# Editing an antibody Fv against NMB0681

The target is the putative sulfur carrier protein NMB0681 from Neisseria meningitidis serogroup B.

Target sequence: MNSETLDVTGLKCPLPILRAKKALAQMQQGDVLTVLATDGGAPGDFEAFCRQTGHVLLDASEQDGVFTLVVQHK

Starting Fv, numbered sequentially along each chain: VH: QVQLQESGPGLVKPSQTLSLTCSFSGFSFDKDTLGLGWIRQPSGKGLEWLAHILVGDLKFYNPSLKSRLTISKDTSKNQVSLKITSVTAADTAVYFCAHFGGLFSPTEYWGQGTLVTVSS VL: DIQMTQSTSSLSASVGDRVTITCRASQSVRKFLNWYQQKPGKAVKLLIYYASDLSSGVPSRFSGSGSGTDYTLTISSLQQEDFATYFCQQRFGKSRTFGQGTKLEIK

Co-folded model of the target and the binder:
């Protein structure tokens, strides 16, 4: 089980999702991707992305304008 | 068929360390990955989240209690443990463990809870 | 920290009534909000996740709505087994805070 961090702060829709999709494609079932984002739509975008793909959104939070989105590969 | 069972000391003296264990079955940390967390409820009061542990050994603590809490897992025993240091009467509560399948999981499993009383 | 407020601590209702329970967050929780049911002697049960999605096995008379800071749980036709305490919980802040609970009692 691997855990990786992806920093997409400063990027706006659709780039955070596209970068997360690319990172997840290189990962295995059960691996965890922690995404750091600043785009205001990111929490909703990742909710929709995870529902559509079957990846699991384990956690979502915000501090100082930075969202942390923890995604487990399906 | 996920099952969770809390165990704890029942009675703890003030200033000591409270140790709690959640034993689980019906899933595996290495494949079914998930979170396990601890919530407590003092008698007649609401629920208070304490901590949870996710895959990759990611640990999260209630900020107001963080200095007193330690969460850990033992995958060989299918257990997650919580320690609370320097207990007082305010730590008297029913302690629950819960299994979290993600923010959009249609299921979540809680244990029945174990009462811990802090008393001289 | 995000504070959750359930302004009604106790609510009386009759079987068949429509019941609404409210929950307010001190800041937006972006629909990362759950509703739980607690009965004495029973394990806590997840009812609603992500503000409006029904947990597995939960009857369709339960529904959730809301966004931003204001959220509601609705029971469209109250049944005998629905008398319980209901908690909201936000899952967007650094802590996972619960509302104080709303006890639903038989009238």
């Amino acid at each position: 089980m691997n855990s990786e961090t992806l920093d997409v702060t400063g990027l706006k829709c659709p780039l955070p999702i596209l970068r997360a999709k690319k990172a997840l494609a290189q990962m295995q079932q059960g691996d965890v991707l922690t995404v750091l984002a600043t785009d205001g739509g990111a929490p909703g975008d990742f909710e929709a992305f995870c529902r559509q793909t079957g990846h699991v959104l384990l956690d979502a939070s915000e501090q100082d304008g930075v969202f942390t989105l923890v995604v487990q590969h399906k | 068929q996920v099952q969770l069972q809390e165990s704890g000391p029942g009675l703890v003296k003030p200033s000591q360390t409270l140790s709690l264990t959640c034993s689980f079955s019906g899933f595996s940390f290495d494949k079914d990955t998930l979170g396990l967390g601890w919530i407590r409820q003092p008698s007649g009061k609401g629920l208070e989240w304490l901590a949870h542990i996710l895959v990759g050994d990611l640990k999260f603590y209630n900020p107001s209690l963080k200095s007193r809490l330690t969460i850990s897992k033992d995958t060989s025993k299918n257990q997650v443990s919580l320690k609370i240091t320097s207990v007082t009467a305010a730590d008297t509560a029913v302690y629950f463990c819960a299994h979290f399948g993600g923010l959009f999981s249609p299921t979540e499993y809680w244990g029945q809870g174990t009462l811990v009383t802090v008393s001289s | 920290d995000i504070q959750m407020t359930q302004s009604t601590s106790s609510l009386s209702a009759s079987v068949g009534d429509r019941v609404t329970i409210t929950c307010r967050a001190s800041q937006s929780v972006r629909k990362f909000l759950n509703w739980y049911q607690q009965k004495p002697g029973k394990a806590v049960k997840l009812l609603i996740y992500y503000a409006s999605d029904l947990s597995s096995g939960v009857p369709s008379r339960f529904s959730g709505s809301g966004s931003g800071t204001d959220y509601t749980l609705t029971i469209s036709s109250l049944q005998q087994e629905d008398f319980a305490t209901y908690f909201c919980q936000q899952r967007f802040g650094k802590s996972r805070t619960f509302g104080q609970g709303t006890k639903l009692e038989i009238k």

Every structure and binding outcome here is predicted by computation, not measured.

Step 1. Here VL R30W raises predicted binding over the starting design. The arginine hydrogen-bonds to the backbone of target G40 and rests against F67, while the tryptophan lies against target P43 and F67. A broad ring probably suits this nonpolar patch better than a charged side chain. Although VL K94 loses contact with target Q63, this variant becomes the reference, the design on which further edits are made and judged.

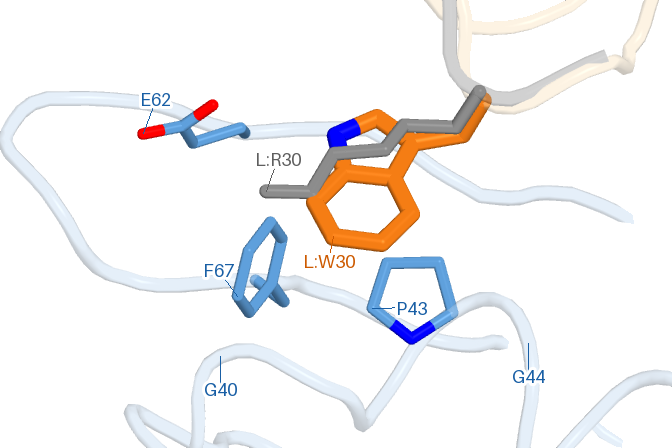
VL R30W near target G40, P43 and F67, with the old side chain gray, the new one orange and target residues blue. Dashes in these pictures mark polar contacts in a single prediction; the text counts only contacts that most of the models share.

Step 2. The VH T33G variant is predicted to roughly keep the affinity of the reference. Threonine touches target V56 and hydrogen-bonds to Q72, whereas glycine makes no lasting contact. The salt bridge from VL R96 to target D59 also goes, so these contacts seem dispensable in this setting. The edit is not kept.

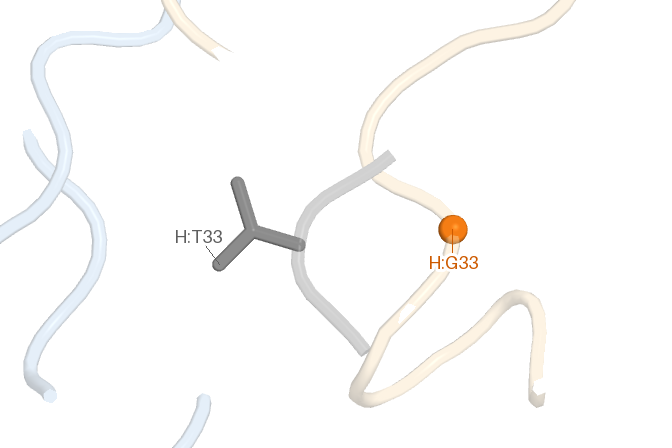
VH T33G, with the old binder laid onto the new pose and no target residue near enough to draw.

Step 3. Think of VL Y50H as a downgrade to predicted binding. Histidine stays against target E47, as tyrosine does, and adds a hydrogen bond to it. However, VL W30 trades target F67 for G41, and VL R96 loses its salt bridge to target D59. The new bond apparently cannot offset the smaller ring and these wider changes, and tyrosine stays.

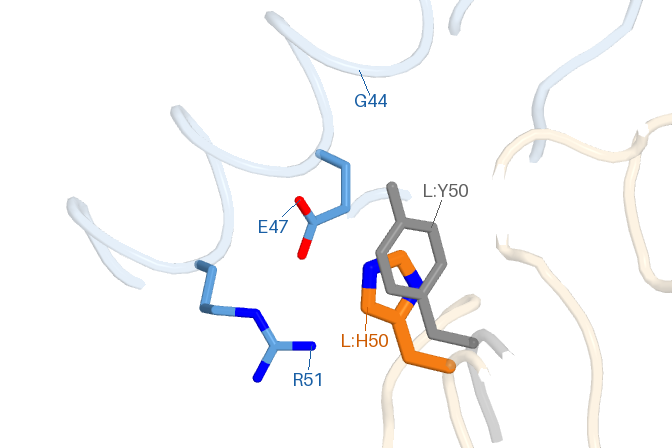
VL Y50H beside target G44, E47 and R51.

Step 4. Here VH L103M lowers modelled binding. Leucine makes a backbone-to-backbone hydrogen bond with target L57 and lies along the strand from L57 to A60. Methionine keeps the bond but loses target A60, and neighbouring VH F104 leaves target C50 and R51. Branched leucine may fit the strand better than a flexible, unbranched chain, and it is retained.

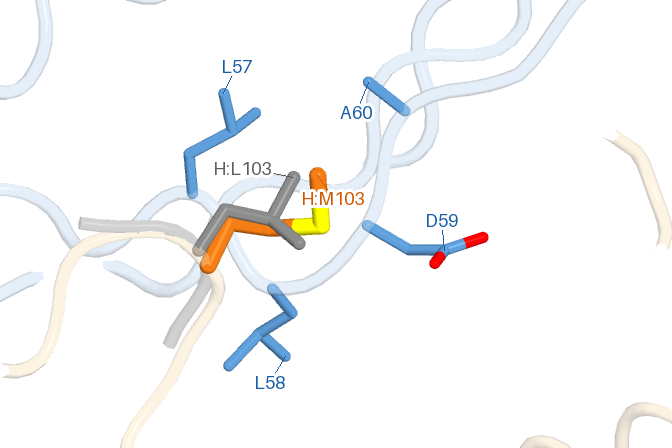
VH L103M along target L57, L58, D59 and A60.

Step 5. The VH G102I variant is expected to lose affinity. Glycine only grazes target V56 and L57. Isoleucine settles against target V56, but VH L103 then loses target L58, D59 and A60. Although other VH residues pick up target L58, the added bulk seems to displace a more useful neighbour, so glycine remains.

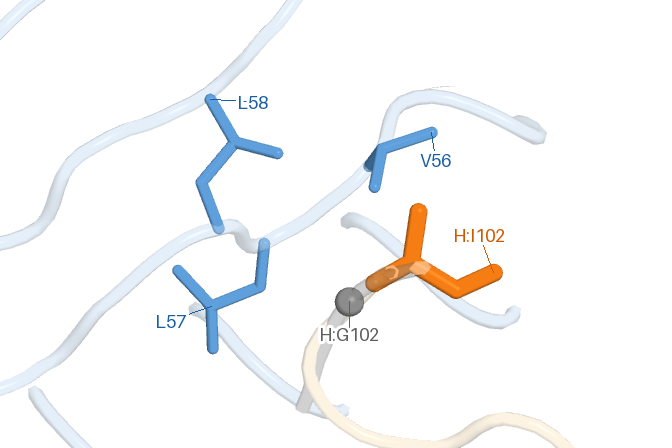
VH G102I next to target V56, L57 and L58.

Step 6. Think of VH S105L with VL K94S as neutral for predicted binding. Neither original residue holds a steady contact in the reference. The new leucine meets target V56, and the new serine brushes target D59 and S61. These additions bring no clear net benefit, and neither is carried forward.

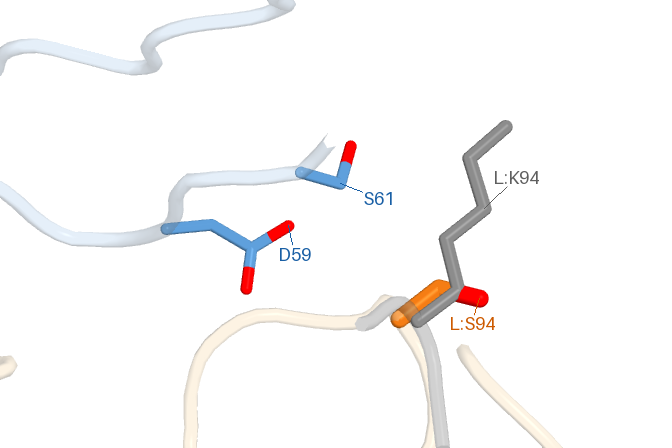
VL K94S near target D59 and S61.

Step 7. Here VH F104W slightly lowers predicted binding. Phenylalanine spans E47, C50 and R51 on the target helix and L57 on the strand, while tryptophan retains only target C50. The larger ring may sit less well between helix and strand. The reference is unchanged.

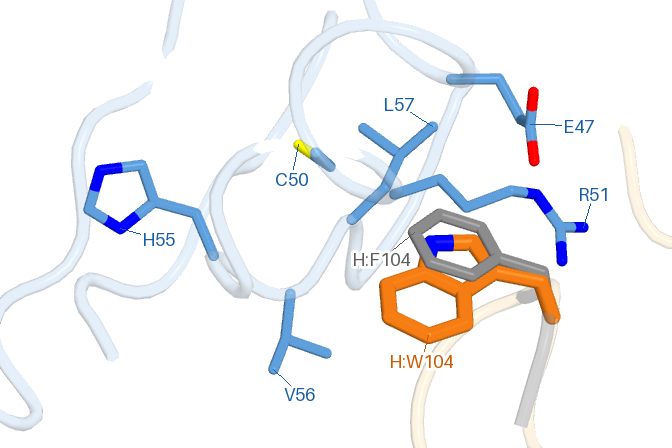
VH F104W among target E47, C50, R51 and L57.

Step 8. The variant with VH D32P and VL G93S is predicted to gain affinity. The aspartate has no lasting contact, whereas the proline's backbone hydrogen-bonds to target Q72. At VL 93, glycine skims target D59 to S61 and serine skims only A60. Both edits restrict backbone freedom and may steady their loops, but neither can be credited alone. Both enter the reference.

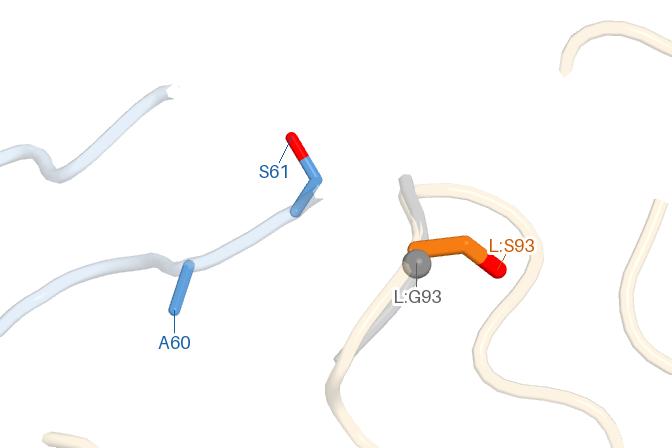
VL G93S beside target A60 and S61.

Step 9. Think of VL F92L as a large downgrade to computed binding. Phenylalanine covers target P43, A60, S61, E62 and F67, while leucine reaches only P43. Hydrophobicity alone seems insufficient where a flat ring can stretch from helix to strands. New VH hydrogen bonds to target Q72 and D59 do not compensate, and the edit is dropped.

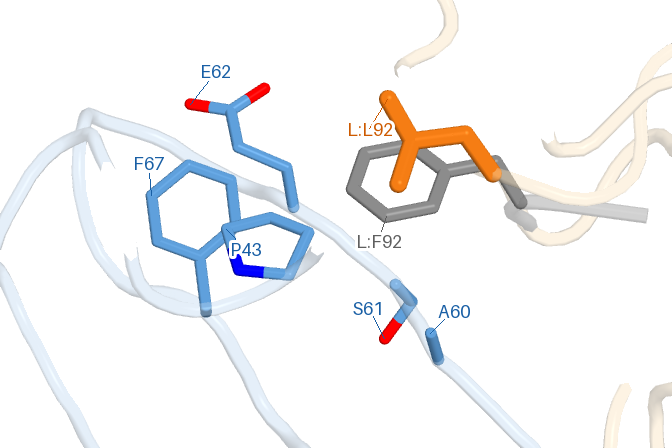
VL F92L among target P43, A60, S61, E62 and F67.

Step 10. Here VH L103G sharply lowers predicted binding. The backbone bond to target L57 and leucine's contacts along the strand disappear, leaving a faint touch on target V56, and the binder shifts position. This suggests that the side chain helps hold the backbone against the strand. Leucine stays.

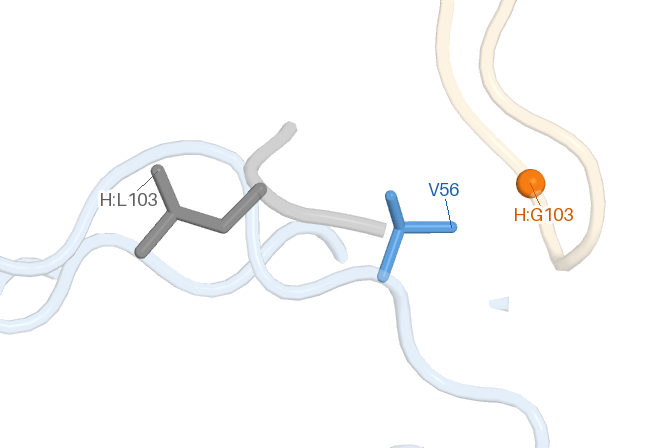
VH L103G near target V56, with the old binder laid onto the new pose.

Step 11. The VH V55P variant is expected to gain affinity. Valine only brushes target M1 and Q72, whereas proline nestles against both and against L58. Its compact ring may shape the loop to fit this patch. Elsewhere, VL Y50 gains target R51, and VL W30 exchanges target G40 and F67 for G44. This becomes the reference.

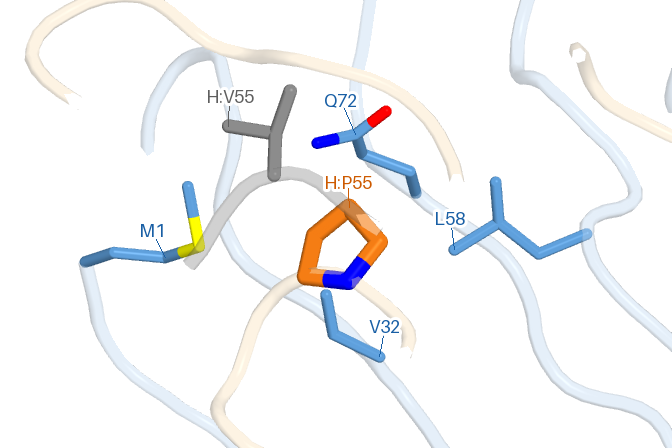
VH V55P among target M1, V32, L58 and Q72.

Step 12. Think of VH P55L with VH L103Y as a large downgrade to predicted binding. In the reference, the proline meets target M1, L58 and Q72, and the leucine follows target L57 to A60. The variant cannot be placed reliably on the target, so there are no new contacts to explain the loss. Neither edit is kept.

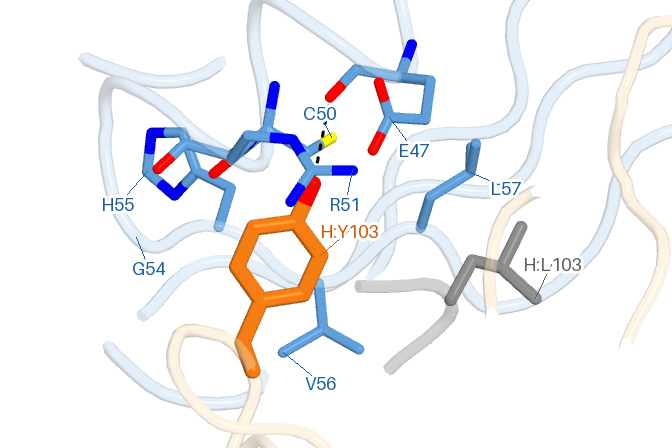
VH L103Y near target E47, R51 and L57, with the old binder laid onto the new pose.

Step 13. Here VH P55W with VL F92L greatly lowers modelled binding. The pair replaces the proline beside target L58 and the ring spanning target P43 to F67, and the resulting pose is too uncertain to read. VL F92L is already costly alone in step 9, so the tryptophan's share is unknown. The reference stands.

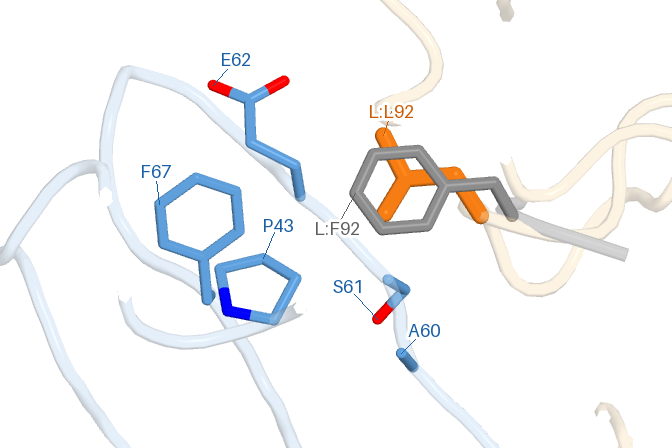
VL F92L with target P43, A60, S61, E62 and F67.

Step 14. The variant with VH L103Y and VH F104V is predicted to lose affinity. Tyrosine touches target E47 and L57 but gives up leucine's backbone bond and its contacts with target L58 to A60. Valine keeps target R51 but loses E47 and L57. Moving the aromatic ring one position earlier appears to loosen the hold on the strand, and the pair is discarded.

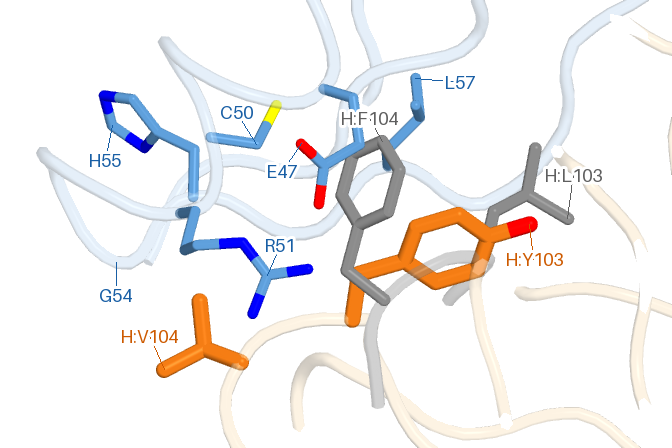
VH L103Y and VH F104V near target E47, R51 and L57, with the old binder laid onto the new pose.

Step 15. Think of VL F92L, now made alone on the reference containing VH P55, as a downgrade to predicted binding. Leucine touches target P43 and A60 and forms a backbone hydrogen bond with E62, but lacks the ring's contacts with S61 and F67. This fuller engagement may be why the loss is milder than in step 9. Phenylalanine remains.

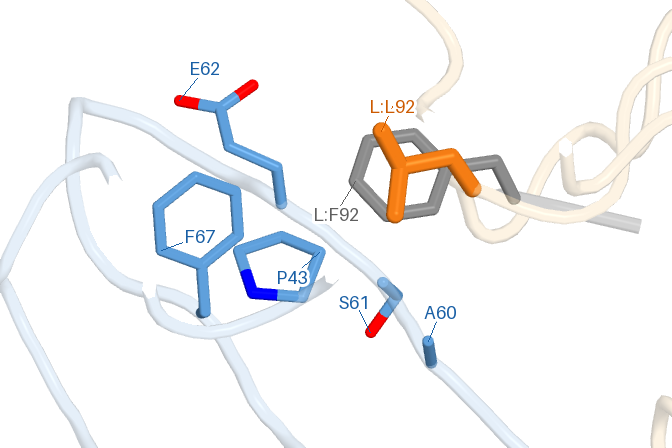
VL F92L beside target P43, A60, S61, E62 and F67.

Step 16. Here VH P55L with VL D53K sharply lowers predicted binding. The pair removes the proline against target M1, L58 and Q72 and the aspartate that forms a salt bridge with target R51. Lysine could repel that arginine, but no trustworthy pose emerges and neither edit is isolated. Both are dropped.

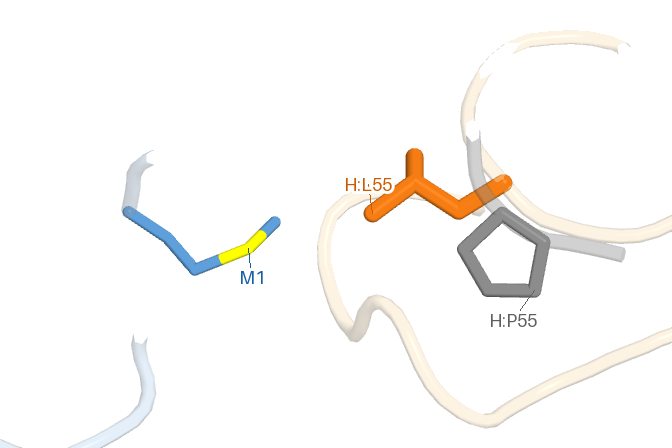
VH P55L near target M1, with the old binder laid onto the new pose.

Step 17. The variant with VH P55Q and VH L103N is expected to lose a great deal of affinity. Glutamine keeps target M1 and hydrogen-bonds to Q72, but leaves L58. Asparagine makes backbone bonds with target L57 and L58, yet of leucine's packing it preserves only that with D59. Extra hydrogen bonds seem a poor exchange for nonpolar coverage, and the reference holds.

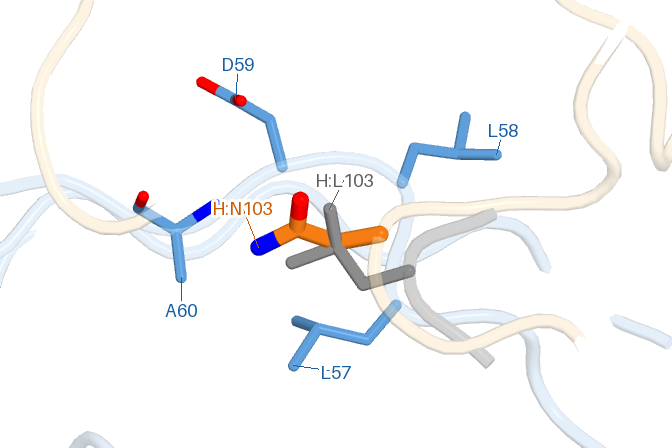
VH L103N along target L57, L58, D59 and A60.

Step 18. Think of VH P32W as a downgrade to computed binding. Proline only lightly touches target G30 and Q72 in this reference, and tryptophan finds no stable contact. Local contacts explain little, though VL W30 loses target G44 and VL Y50 loses target R51. Proline may matter through loop shape, and it stays.

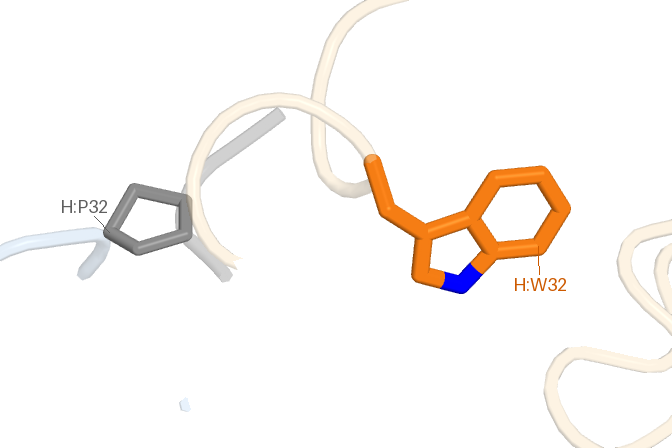
VH P32W, with the old binder laid onto the new pose and no target residue within drawing range.

Step 19. Here VL F92R greatly lowers predicted binding. Arginine forms a salt bridge and a backbone hydrogen bond with target E62, but gives up the ring's packing across target P43, A60, S61, E62 and F67. As with leucine, the likely cost is lost surface coverage. The edit is not kept.

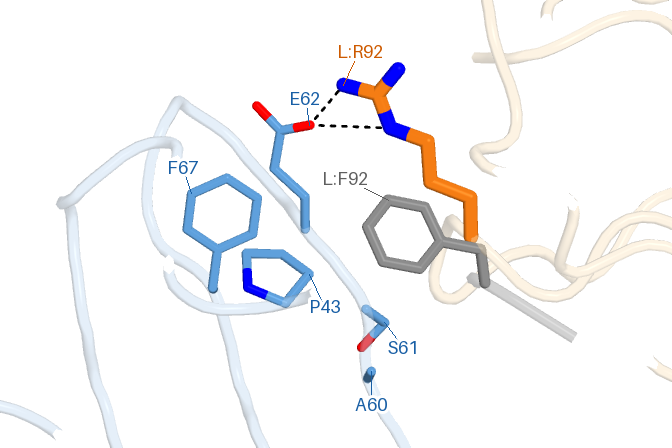
VL F92R among target P43, A60, S61, E62 and F67.

The best design is the reference from step 11, carrying VH D32P, VH V55P, VL R30W and VL G93S. Its interface is confidently modelled, and it is predicted to bind far better than the start.

Final sequence: VH: QVQLQESGPGLVKPSQTLSLTCSFSGFSFDKPTLGLGWIRQPSGKGLEWLAHILPGDLKFYNPSLKSRLTISKDTSKNQVSLKITSVTAADTAVYFCAHFGGLFSPTEYWGQGTLVTVSS VL: DIQMTQSTSSLSASVGDRVTITCRASQSVWKFLNWYQQKPGKAVKLLIYYASDLSSGVPSRFSGSGSGTDYTLTISSLQQEDFATYFCQQRFSKSRTFGQGTKLEIK

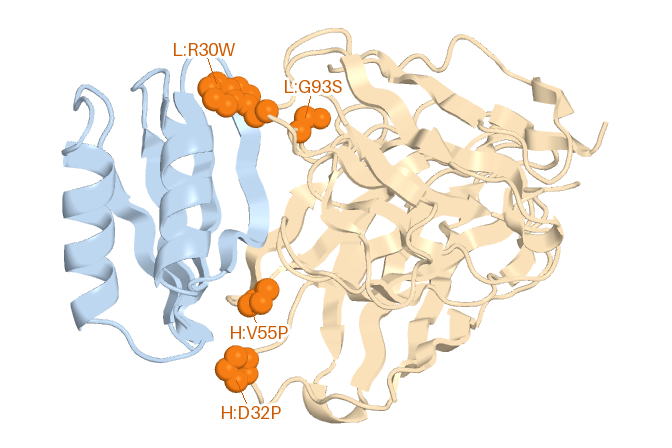
The whole final complex, with the target pale blue, the binder pale orange and side chains that differ from the start as orange spheres.

The predictions favor a binder that covers the target strand from L57 to E62 and the adjacent helix with closely fitting nonpolar side chains. At the centre, they favor leucine at VH 103, with its backbone bonded to target L57, and phenylalanine at VL 92, reaching from target P43 to F67. Around these, they prefer tryptophan at VL 30 against target P43, proline at VH 55 against target M1, L58 and Q72, and, by a slight margin over tryptophan, phenylalanine at VH 104.

The favored design also keeps VL Y50 against target E47 and R51, and pairs VL D53 with target R51 and VL R96 with target D59, although neither salt bridge is tested alone. Proline at VH 32 and serine at VL 93 are favored together despite little direct contact. The predictions argue against bulk at VH 32 or VH 102, and against trading the fit of VH L103 or VL F92 for hydrogen bonds or charge.